Engineer: What surface does our nanobody cover on its target, a winged helix-turn-helix domain-containing protein from Nocardioides?

The target sequence is MPDEPRRLKDPRELRAIAHPLRMAILEQLTMHGPLTATELSERLGESPANCSWHLRKLAEHNFVEEAESTGGRRRPWQVSSIGMGWNQEDDADAETLMAGHALTRMWLERWVDRFLTAEQAVADKPEWRRAATLSQSATWLTADELAEMNAEMSAVMMRHLDRLEDPSKRPEGAQLCELVGWGAPVDPSIAGESR

The starting binder is QVQLVESGGGLVQAGGSLRLSCAASGSTFFIFLMGWYRQAPGKERELVAAINVFAGSTYYADSVKGRFTISRDNAKNTVYLQMNSLKPEDTAVYYCAALAFGFYYAYWGQGTQVTVSS

Predicted starting complex, target first:
Amino acid sequence: MPDEPRRLKDPRELRAIAHPLRMAILEQLTMHGPLTATELSERLGESPANCSWHLRKLAEHNFVEEAESTGGRRRPWQVSSIGMGWNQEDDADAETLMAGHALTRMWLERWVDRFLTAEQAVADKPEWRRAATLSQSATWLTADELAEMNAEMSAVMMRHLDRLEDPSKRPEGAQLCELVGWGAPVDPSIAGESR
Amino acid sequence: QVQLVESGGGLVQAGGSLRLSCAASGSTFFIFLMGWYRQAPGKERELVAAINVFAGSTYYADSVKGRFTISRDNAKNTVYLQMNSLKPEDTAVYYCAALAFGFYYAYWGQGTQVTVSS
């Protein structure tokens, strides 16, 4: 019985977006789209030919599509419409897991780079330097306790989510801030335990 | 873009139940966090429940713990809020939201009214 929606976690689909420029293109189209390849090249500091090539790669997997032109000769690109929501299955094969790991690594590297850039950018702004922080802690938790603590961190990060799309809700002096966090089990040897 | 459509709101007597649905369509981006917010007249919108759609972990505001349950059906791209033992204080417009992982963008539904009468 054929029946299932297309898996967004197919290794080929995951690899299609696990590329720095393709992710940057998706980010720009999400925030500012539709955009032409030339407009993307200007925003990203890439050649229009290179942007076009990556747009076509994304289009092969239905992540982007050409939109109708509005008064111009060039067709802009936009993110494609597909049903969203996805699940990680415990039985994913090794190829899928590796592709998912590559995506995780790419996002972590982007977030670290942005944090390090922000440290430099706020060096002469004491109120922002004091507000920005880097924190770490470790303790012994069960899996259920870890899941609960991670959910609480996510809820804190979601507190003012309605300000992203609605400028009228932003207090005076607000700046875009990125909050990142994760909790995971680690090898006890980092704390001097056996193994 | 992702479009979120809420349904299942309505008028219910105190002690009753409702099940809200939020169907997501559009967008190719990973949505890792989805949540339900509510806003009563004259009040700020507050997070009621959230779910990580990959890990399955959930969060509930203290005012609804034990009465509300958030769940997901990834095959239908739908998140549910089962609301039991409803109180007049639960009266609000309920909004579904989704946060696209790795992007600075959140998607919102248009809201569904829940009214709990004494």
């Amino acid at each position: 019985m054929p029946d299932e929606p297309r898996r967004l976690k197919d290794p080929r689909e995951l690899r299609a977006i696990a590329h720095p420029l393709r992710m940057a293109i998706l980010e720009q189209l999400t925030m500012h789209g539709p955009l032409t390849a030339t407009e993307l090249s200007e925003r990203l500091g890439e050649s229009p030919a290179n942007c076009s090539w990556h747009l076509r790669k994304l289009a092969e997997h239905n992540f982007v599509e050409e939109a109708e032109s509005t008064g111009g000769r060039r067709r802009p690109w936009q993110v494609s419409s597909i049903g969203m929501g996805w699940n990680q299955e415990d039985d994913a094969d090794a190829e899928t897991l590796m592709a998912g790991h590559a995506l995780t690594r790419m996002w972590l590297e982007r977030w670290v780079d942005r944090f390090l850039t922000a440290e430099q950018a706020v060096a002469d702004k004491p109120e922002w330097r004091r507000a920005a922080t880097l924190s770490q802690s470790a303790t012994w938790l069960t899996a259920d306790e870890l899941a609960e603590m991670n959910a609480e961190m996510s809820a804190v990060m979601m507190r003012h989510l309605d300000r992203l799309e609605d400028p009228s809700k932003r207090p005076e002096g607000a700046q875009l801030c990125e909050l990142v966090g994760w909790g995971a089990p680690v090898d006890p040897s980092i704390a001097g335990e056996s193994r | 873009q992702v479009q979120l459509v809420e349904s299942g709101g309505g008028l219910v007597q105190a002690g009753g139940s409702l099940r809200l649905s939020c169907a997501a369509s559009g967008s190719t981006f990973f949505i890792f966090l989805m949540g339900w917010y509510r806003q009563a007249p004259g009040k700020e919108r507050e997070l009621v429940a959230a779910i990580n759609v990959f890990a399955g972990s959930t969060y509930y505001a203290d005012s609804v713990k034990g009465r509300f349950t958030i769940s997901r059906d990834n095959a239908k791209n739908t998140v549910y809020l089962q609301m039991n033992s409803l109180k007049p204080e639960d009266t609000a417009v309920y909004y579904c939201a989704a946060l696209a992982f790795g992007f600075y963008y959140a998607y919102w539904g248009q809201g569904t009214q829940v009214t709990v009468s004494s």

Analyst: A largely hydrophobic stretch of helices and loops. The binder's CDR loops meet target Leu26, Trp86 and Trp107, while its framework lies along the target helix bearing Met158 and Leu161. All structures and binding effects here are computed, not measured. Numbering runs sequentially along each chain, without an antibody scheme.

Engineer: Each trial mutates the reference, our best binder so far. Does F103L make it bind better?

Analyst: No, it is predicted to bind worse. In CDR3, Phe103 rests against target Met23, Leu26 and Glu27, whereas leucine finds no lasting contact. The smaller side chain probably covers that helix less well.

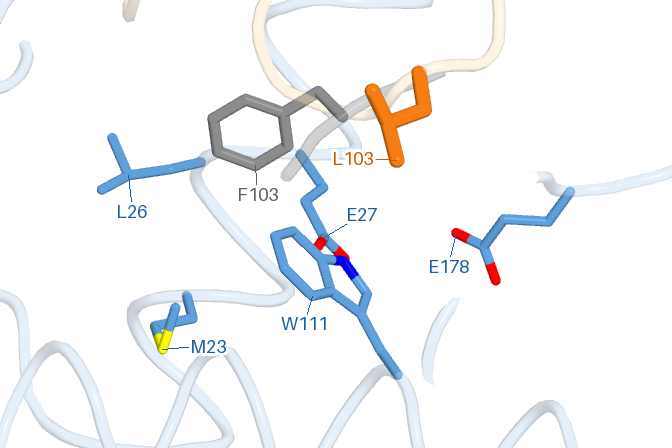
F103L, with the old side chain gray, the new one orange, and target residues including Met23, Leu26 and Glu27 blue. In every panel, a dashed line is a polar contact in that particular model; a bond that most other predictions lack is treated as absent in the text.

Engineer: Does F54W+S57T loosen the binder's hold?

Analyst: No, the modelled hold is about the same, so the reference stays. In CDR2, the larger ring at 54 trades target Trp86 and Gln88 for Met84, perhaps an even exchange. Binder residue 57 only grazes the target either way.

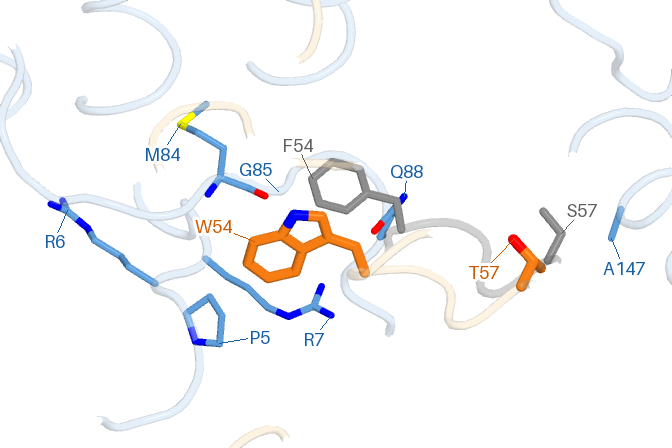
F54W+S57T near target Met84, Gln88 and Ala147.

Engineer: Tell me plainly whether F54G+F103L helps or harms.

Analyst: Neither, in the prediction. Binder Gly54 gives up target Trp86, but Leu103 now reaches target Glu27 and Thr30, and binder Ser27 gains target Ser81. The cost of leucine at 103 apparently depends on its surroundings.

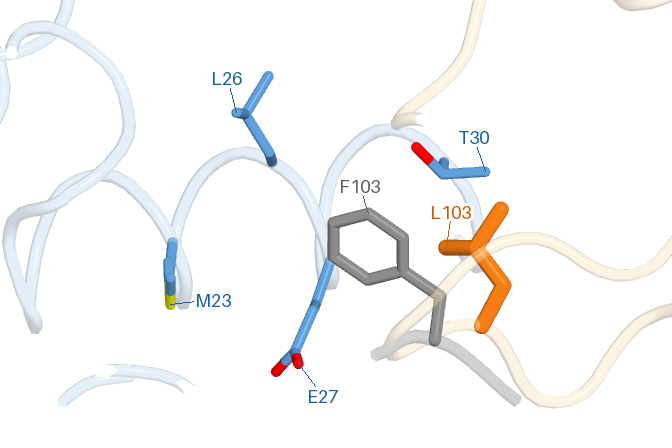
F103L beside target Met23, Leu26, Glu27 and Thr30.

Engineer: Does F29S reduce affinity?

Analyst: Yes, predicted affinity falls. Phe29 in CDR1 lies on target Leu26 and Val79, while small, polar serine only brushes the surface. Losing that hydrophobic cover seems to outweigh the contacts gained elsewhere.

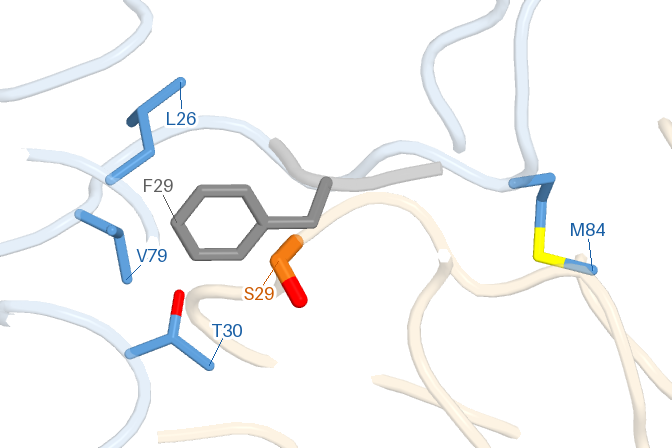
F29S with target Leu26, Thr30, Val79 and Met84.

Engineer: Does F54N+Y104F improve binding?

Analyst: Yes, computed binding improves, and this becomes the reference. Binder Asn54 leaves target Trp86, touches Gly85 and hydrogen-bonds to Arg7. In CDR3, removing the Tyr104 hydroxyl costs hydrogen bonds to target Arg114 and Glu178, but the ring still touches both and adds the hydrophobic Met31 and Leu176. Binder Ile31 also gains a backbone hydrogen bond with target Gly83. Either mutation, or both, could be responsible.

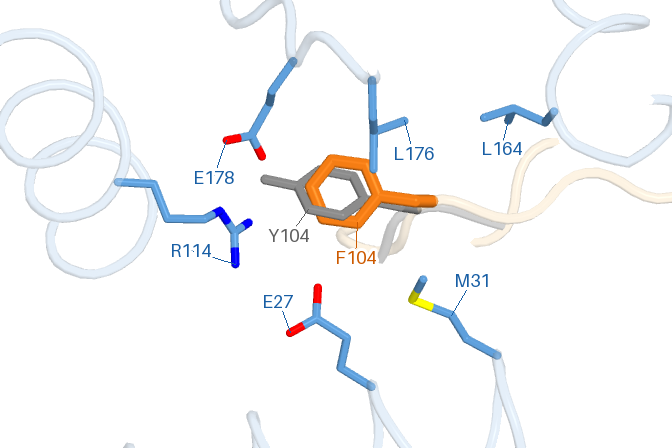
Y104F among target Met31, Arg114, Leu176 and Glu178.

Engineer: Does F30Y+A106E weaken the hold?

Analyst: Yes, the predicted hold is far weaker. In the reference, CDR1's Phe30 nestles among target Leu8, Ile17, Gly83 and Trp86, and CDR3's Ala106 touches target Leu161. The variant cannot be placed reliably, so its contacts are unknown. A hydroxyl or a charge may be costly to bury in such nonpolar spots.

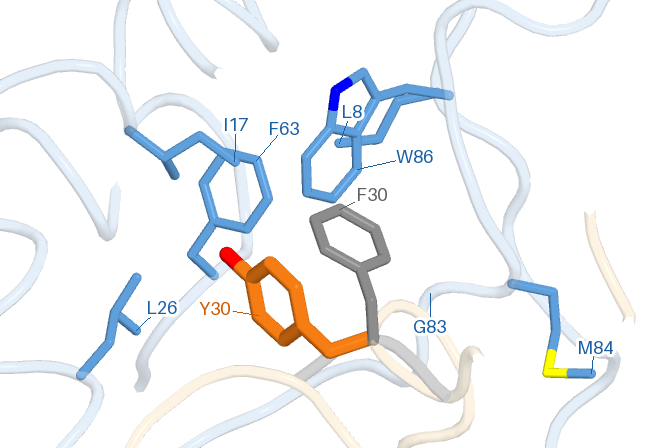
F30Y laid onto the reference pose, near target Leu8, Ile17 and Trp86.

Engineer: Does F29N+G102R help or harm?

Analyst: It harms predicted binding severely. Binder Phe29 loses the ring that now meets target Ile17, Leu26 and Trp107. CDR3's Gly102, skimming target Trp107, Trp111 and Arg114, becomes bulky and positive. Lost packing or crowding is plausible, but there is no trustworthy pose to check.

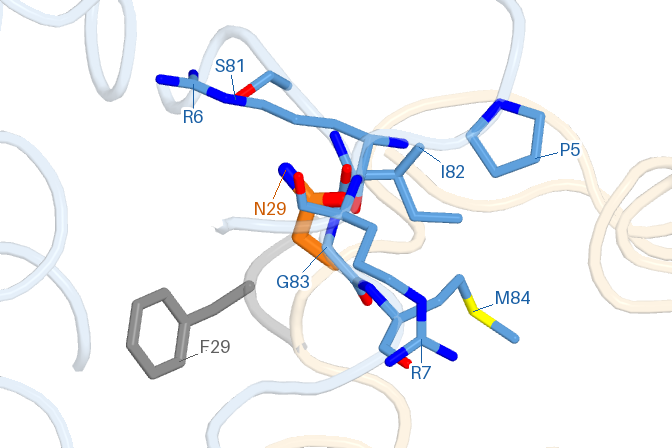
F29N laid onto the reference pose, with target Pro5 to Arg7 and Ser81 to Met84.

Engineer: Does A97G+F101K lower affinity?

Analyst: Yes, expected affinity drops sharply. In CDR3, Ala97 scarcely reaches target Leu161, but Phe101 sits against target Trp86, Trp107 and Trp111. Charged lysine probably suits that aromatic cluster poorly, though the variant's placement is uncertain and glycine may also loosen the loop.

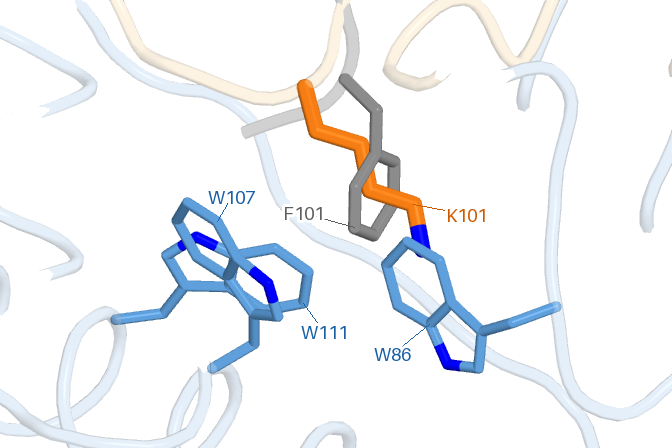
F101K laid onto the reference pose, beside target Trp86, Trp107 and Trp111.

Engineer: Is binding any better with S27L+V53I?

Analyst: No, modelled binding stays about level, and the reference stands. In CDR1, leucine touches target Ser80 just as serine does. In CDR2, Ile53 loses valine's contact with target Met84, at no evident net cost.

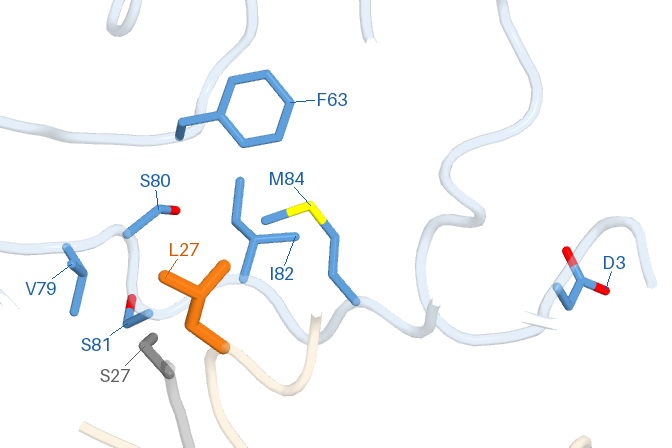
S27L near target Val79, Ser80 and Ser81.

Engineer: Does G35L+V53I reduce the hold?

Analyst: Yes, greatly, by prediction. At the end of CDR1, Leu35 presses on target Met158, which glycine hardly reaches. Binder Ile53 again loses target Met84, and binder Ile31 loses its backbone bond to target Gly83. Since V53I is tolerated alongside S27L, added bulk at 35 is the likelier cause, perhaps by displacing the loop.

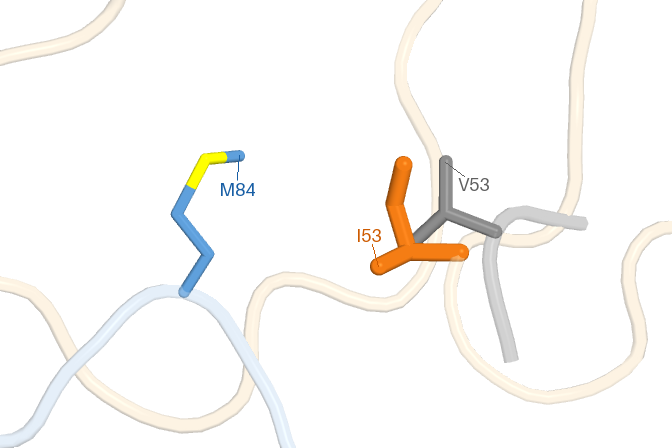
V53I beside target Met84.

Engineer: Tell me whether Y105K helps or harms.

Analyst: It helps, with a large predicted gain, and becomes the reference. Tyr105 in CDR3 merely grazes target Leu164. Lysine forms a salt bridge with target Glu165 and lies against Thr30 and Met31. Its flexible chain and positive tip seem well matched to this gap between helices. Binder Phe29 and Phe30 pick up contacts too.

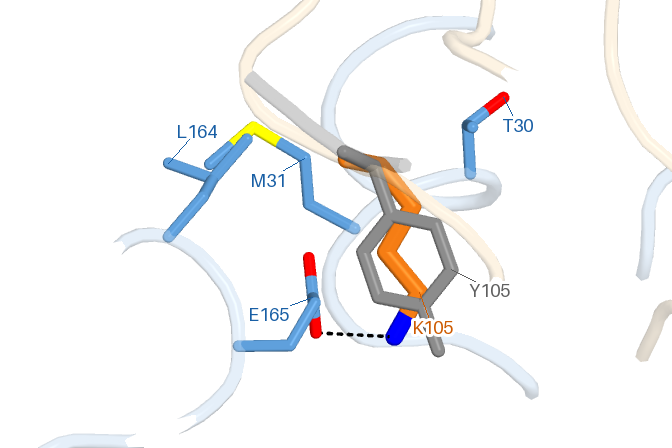
Y105K with target Thr30, Met31, Leu164 and Glu165.

Engineer: Does F103K+Y107S reduce affinity?

Analyst: Yes, computed affinity falls steeply, and no dependable pose emerges. In the reference, Phe103 spans target Met23, Leu26, Glu27, Thr30 and Trp107, while CDR3's Tyr107 only brushes target Thr30. Losing the ring at 103 probably matters more, even with a glutamate nearby for lysine.

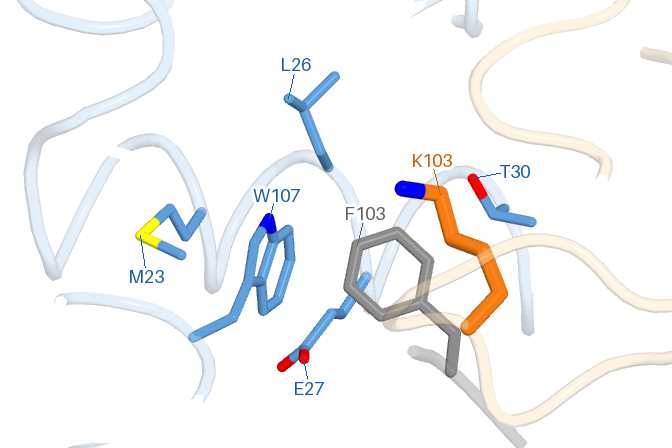
F103K near target Met23, Leu26, Glu27 and Trp107.

Engineer: Does T28I+F101V make it bind better?

Analyst: No, it is expected to bind worse. Binder Val101 keeps target Trp111 but loses Trp86 and Trp107, presumably for lack of reach. In CDR1, residue 28 moves its backbone hydrogen bond from target Ser81 to Met84, and neighbouring binder Phe29 changes partners. Either disturbance could contribute.

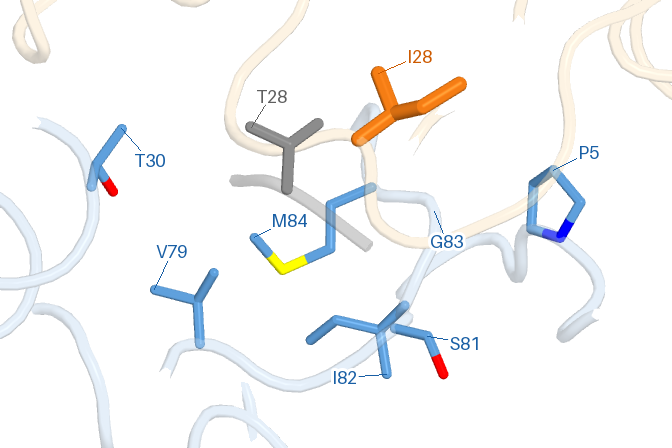
T28I alongside target Ser81, Ile82 and Met84.

Engineer: Does A97L loosen the hold?

Analyst: Yes, the modelled hold is much weaker. Binder Leu97 makes fuller contact with target Leu161 than alanine does, but binder Phe29 loses target Trp86, and binder Phe30 loses target Arg6 and Phe63. Extra bulk at the base of CDR3 may shift how the whole binder sits.

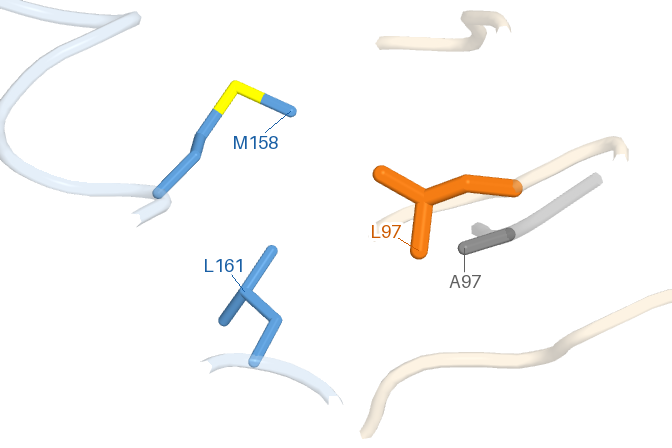
A97L beside target Met158 and Leu161.

Engineer: Is M34V+Y107N a help or a harm?

Analyst: A harm to predicted binding. In CDR1, the shorter Val34 loses methionine's contact with target Met84, while binder Asn107 loses tyrosine's light touch on target Thr30. Binder Phe29 and Lys105 also shed contacts, so the effect may be partly indirect.

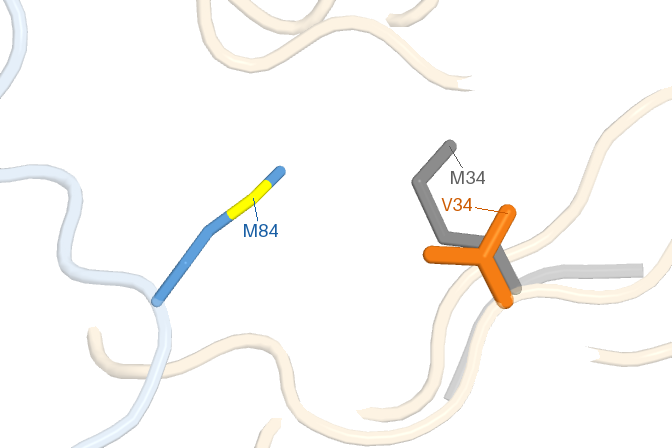
M34V near target Met84.

Engineer: Does F103P+K105R lower affinity?

Analyst: Yes, predicted affinity is far lower. Binder Pro103 touches only target Thr30 and Met31, leaving most of the ring's patch. Binder Arg105 keeps the salt bridge to target Glu165 but lacks lysine's packing. The charge pair apparently cannot compensate, and proline may also distort CDR3.

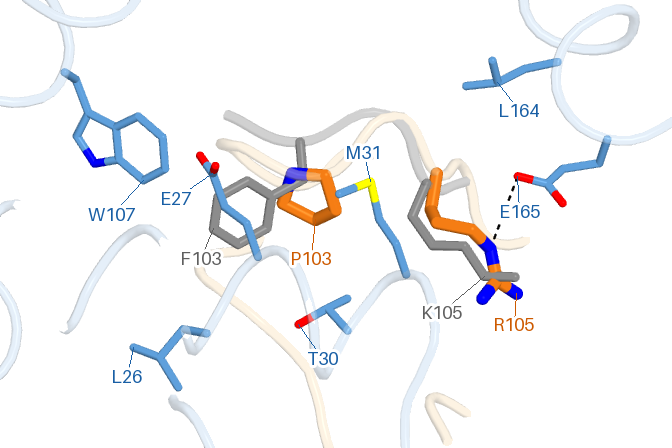
F103P+K105R with target Leu26, Thr30, Met31 and Glu165.

Engineer: Which design comes out best overall?

Analyst: The one carrying F54N+Y104F+Y105K, predicted to bind far better than the start, with a confidently modelled interface.

Its sequence is QVQLVESGGGLVQAGGSLRLSCAASGSTFFIFLMGWYRQAPGKERELVAAINVNAGSTYYADSVKGRFTISRDNAKNTVYLQMNSLKPEDTAVYYCAALAFGFFKAYWGQGTQVTVSS

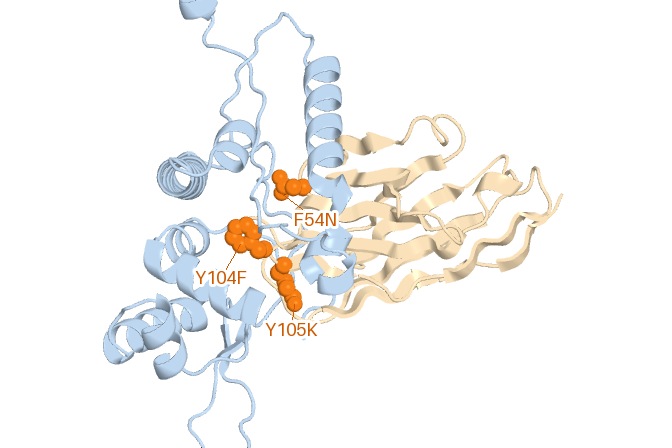
The final complex, with the target pale blue, the binder pale orange and side chains that differ from the start as orange spheres.

Engineer: What does this target want from a binder?

Analyst: The predictions favor phenylalanines at binder positions 29, 30, 101 and 103, covering the hydrophobic surface around target Leu26, Trp86 and Trp107, though only 29 and 103 are tested alone. The clearest gain is lysine at 105, facing target Glu165. Binder Asn54 and Phe104 are favored as a pair: in the final model, the amide hydrogen-bonds to the backbone of target Trp86 and Asn87, and the ring meets target Met31 and Leu176.

They also favor keeping CDR1's backbone bonds to the target loop from Ser81 to Gly85, and small residues at binder positions 35 and 97, opposite target Met158 and Leu161. They argue against adding bulk there, or swapping the central rings for small, polar or charged side chains.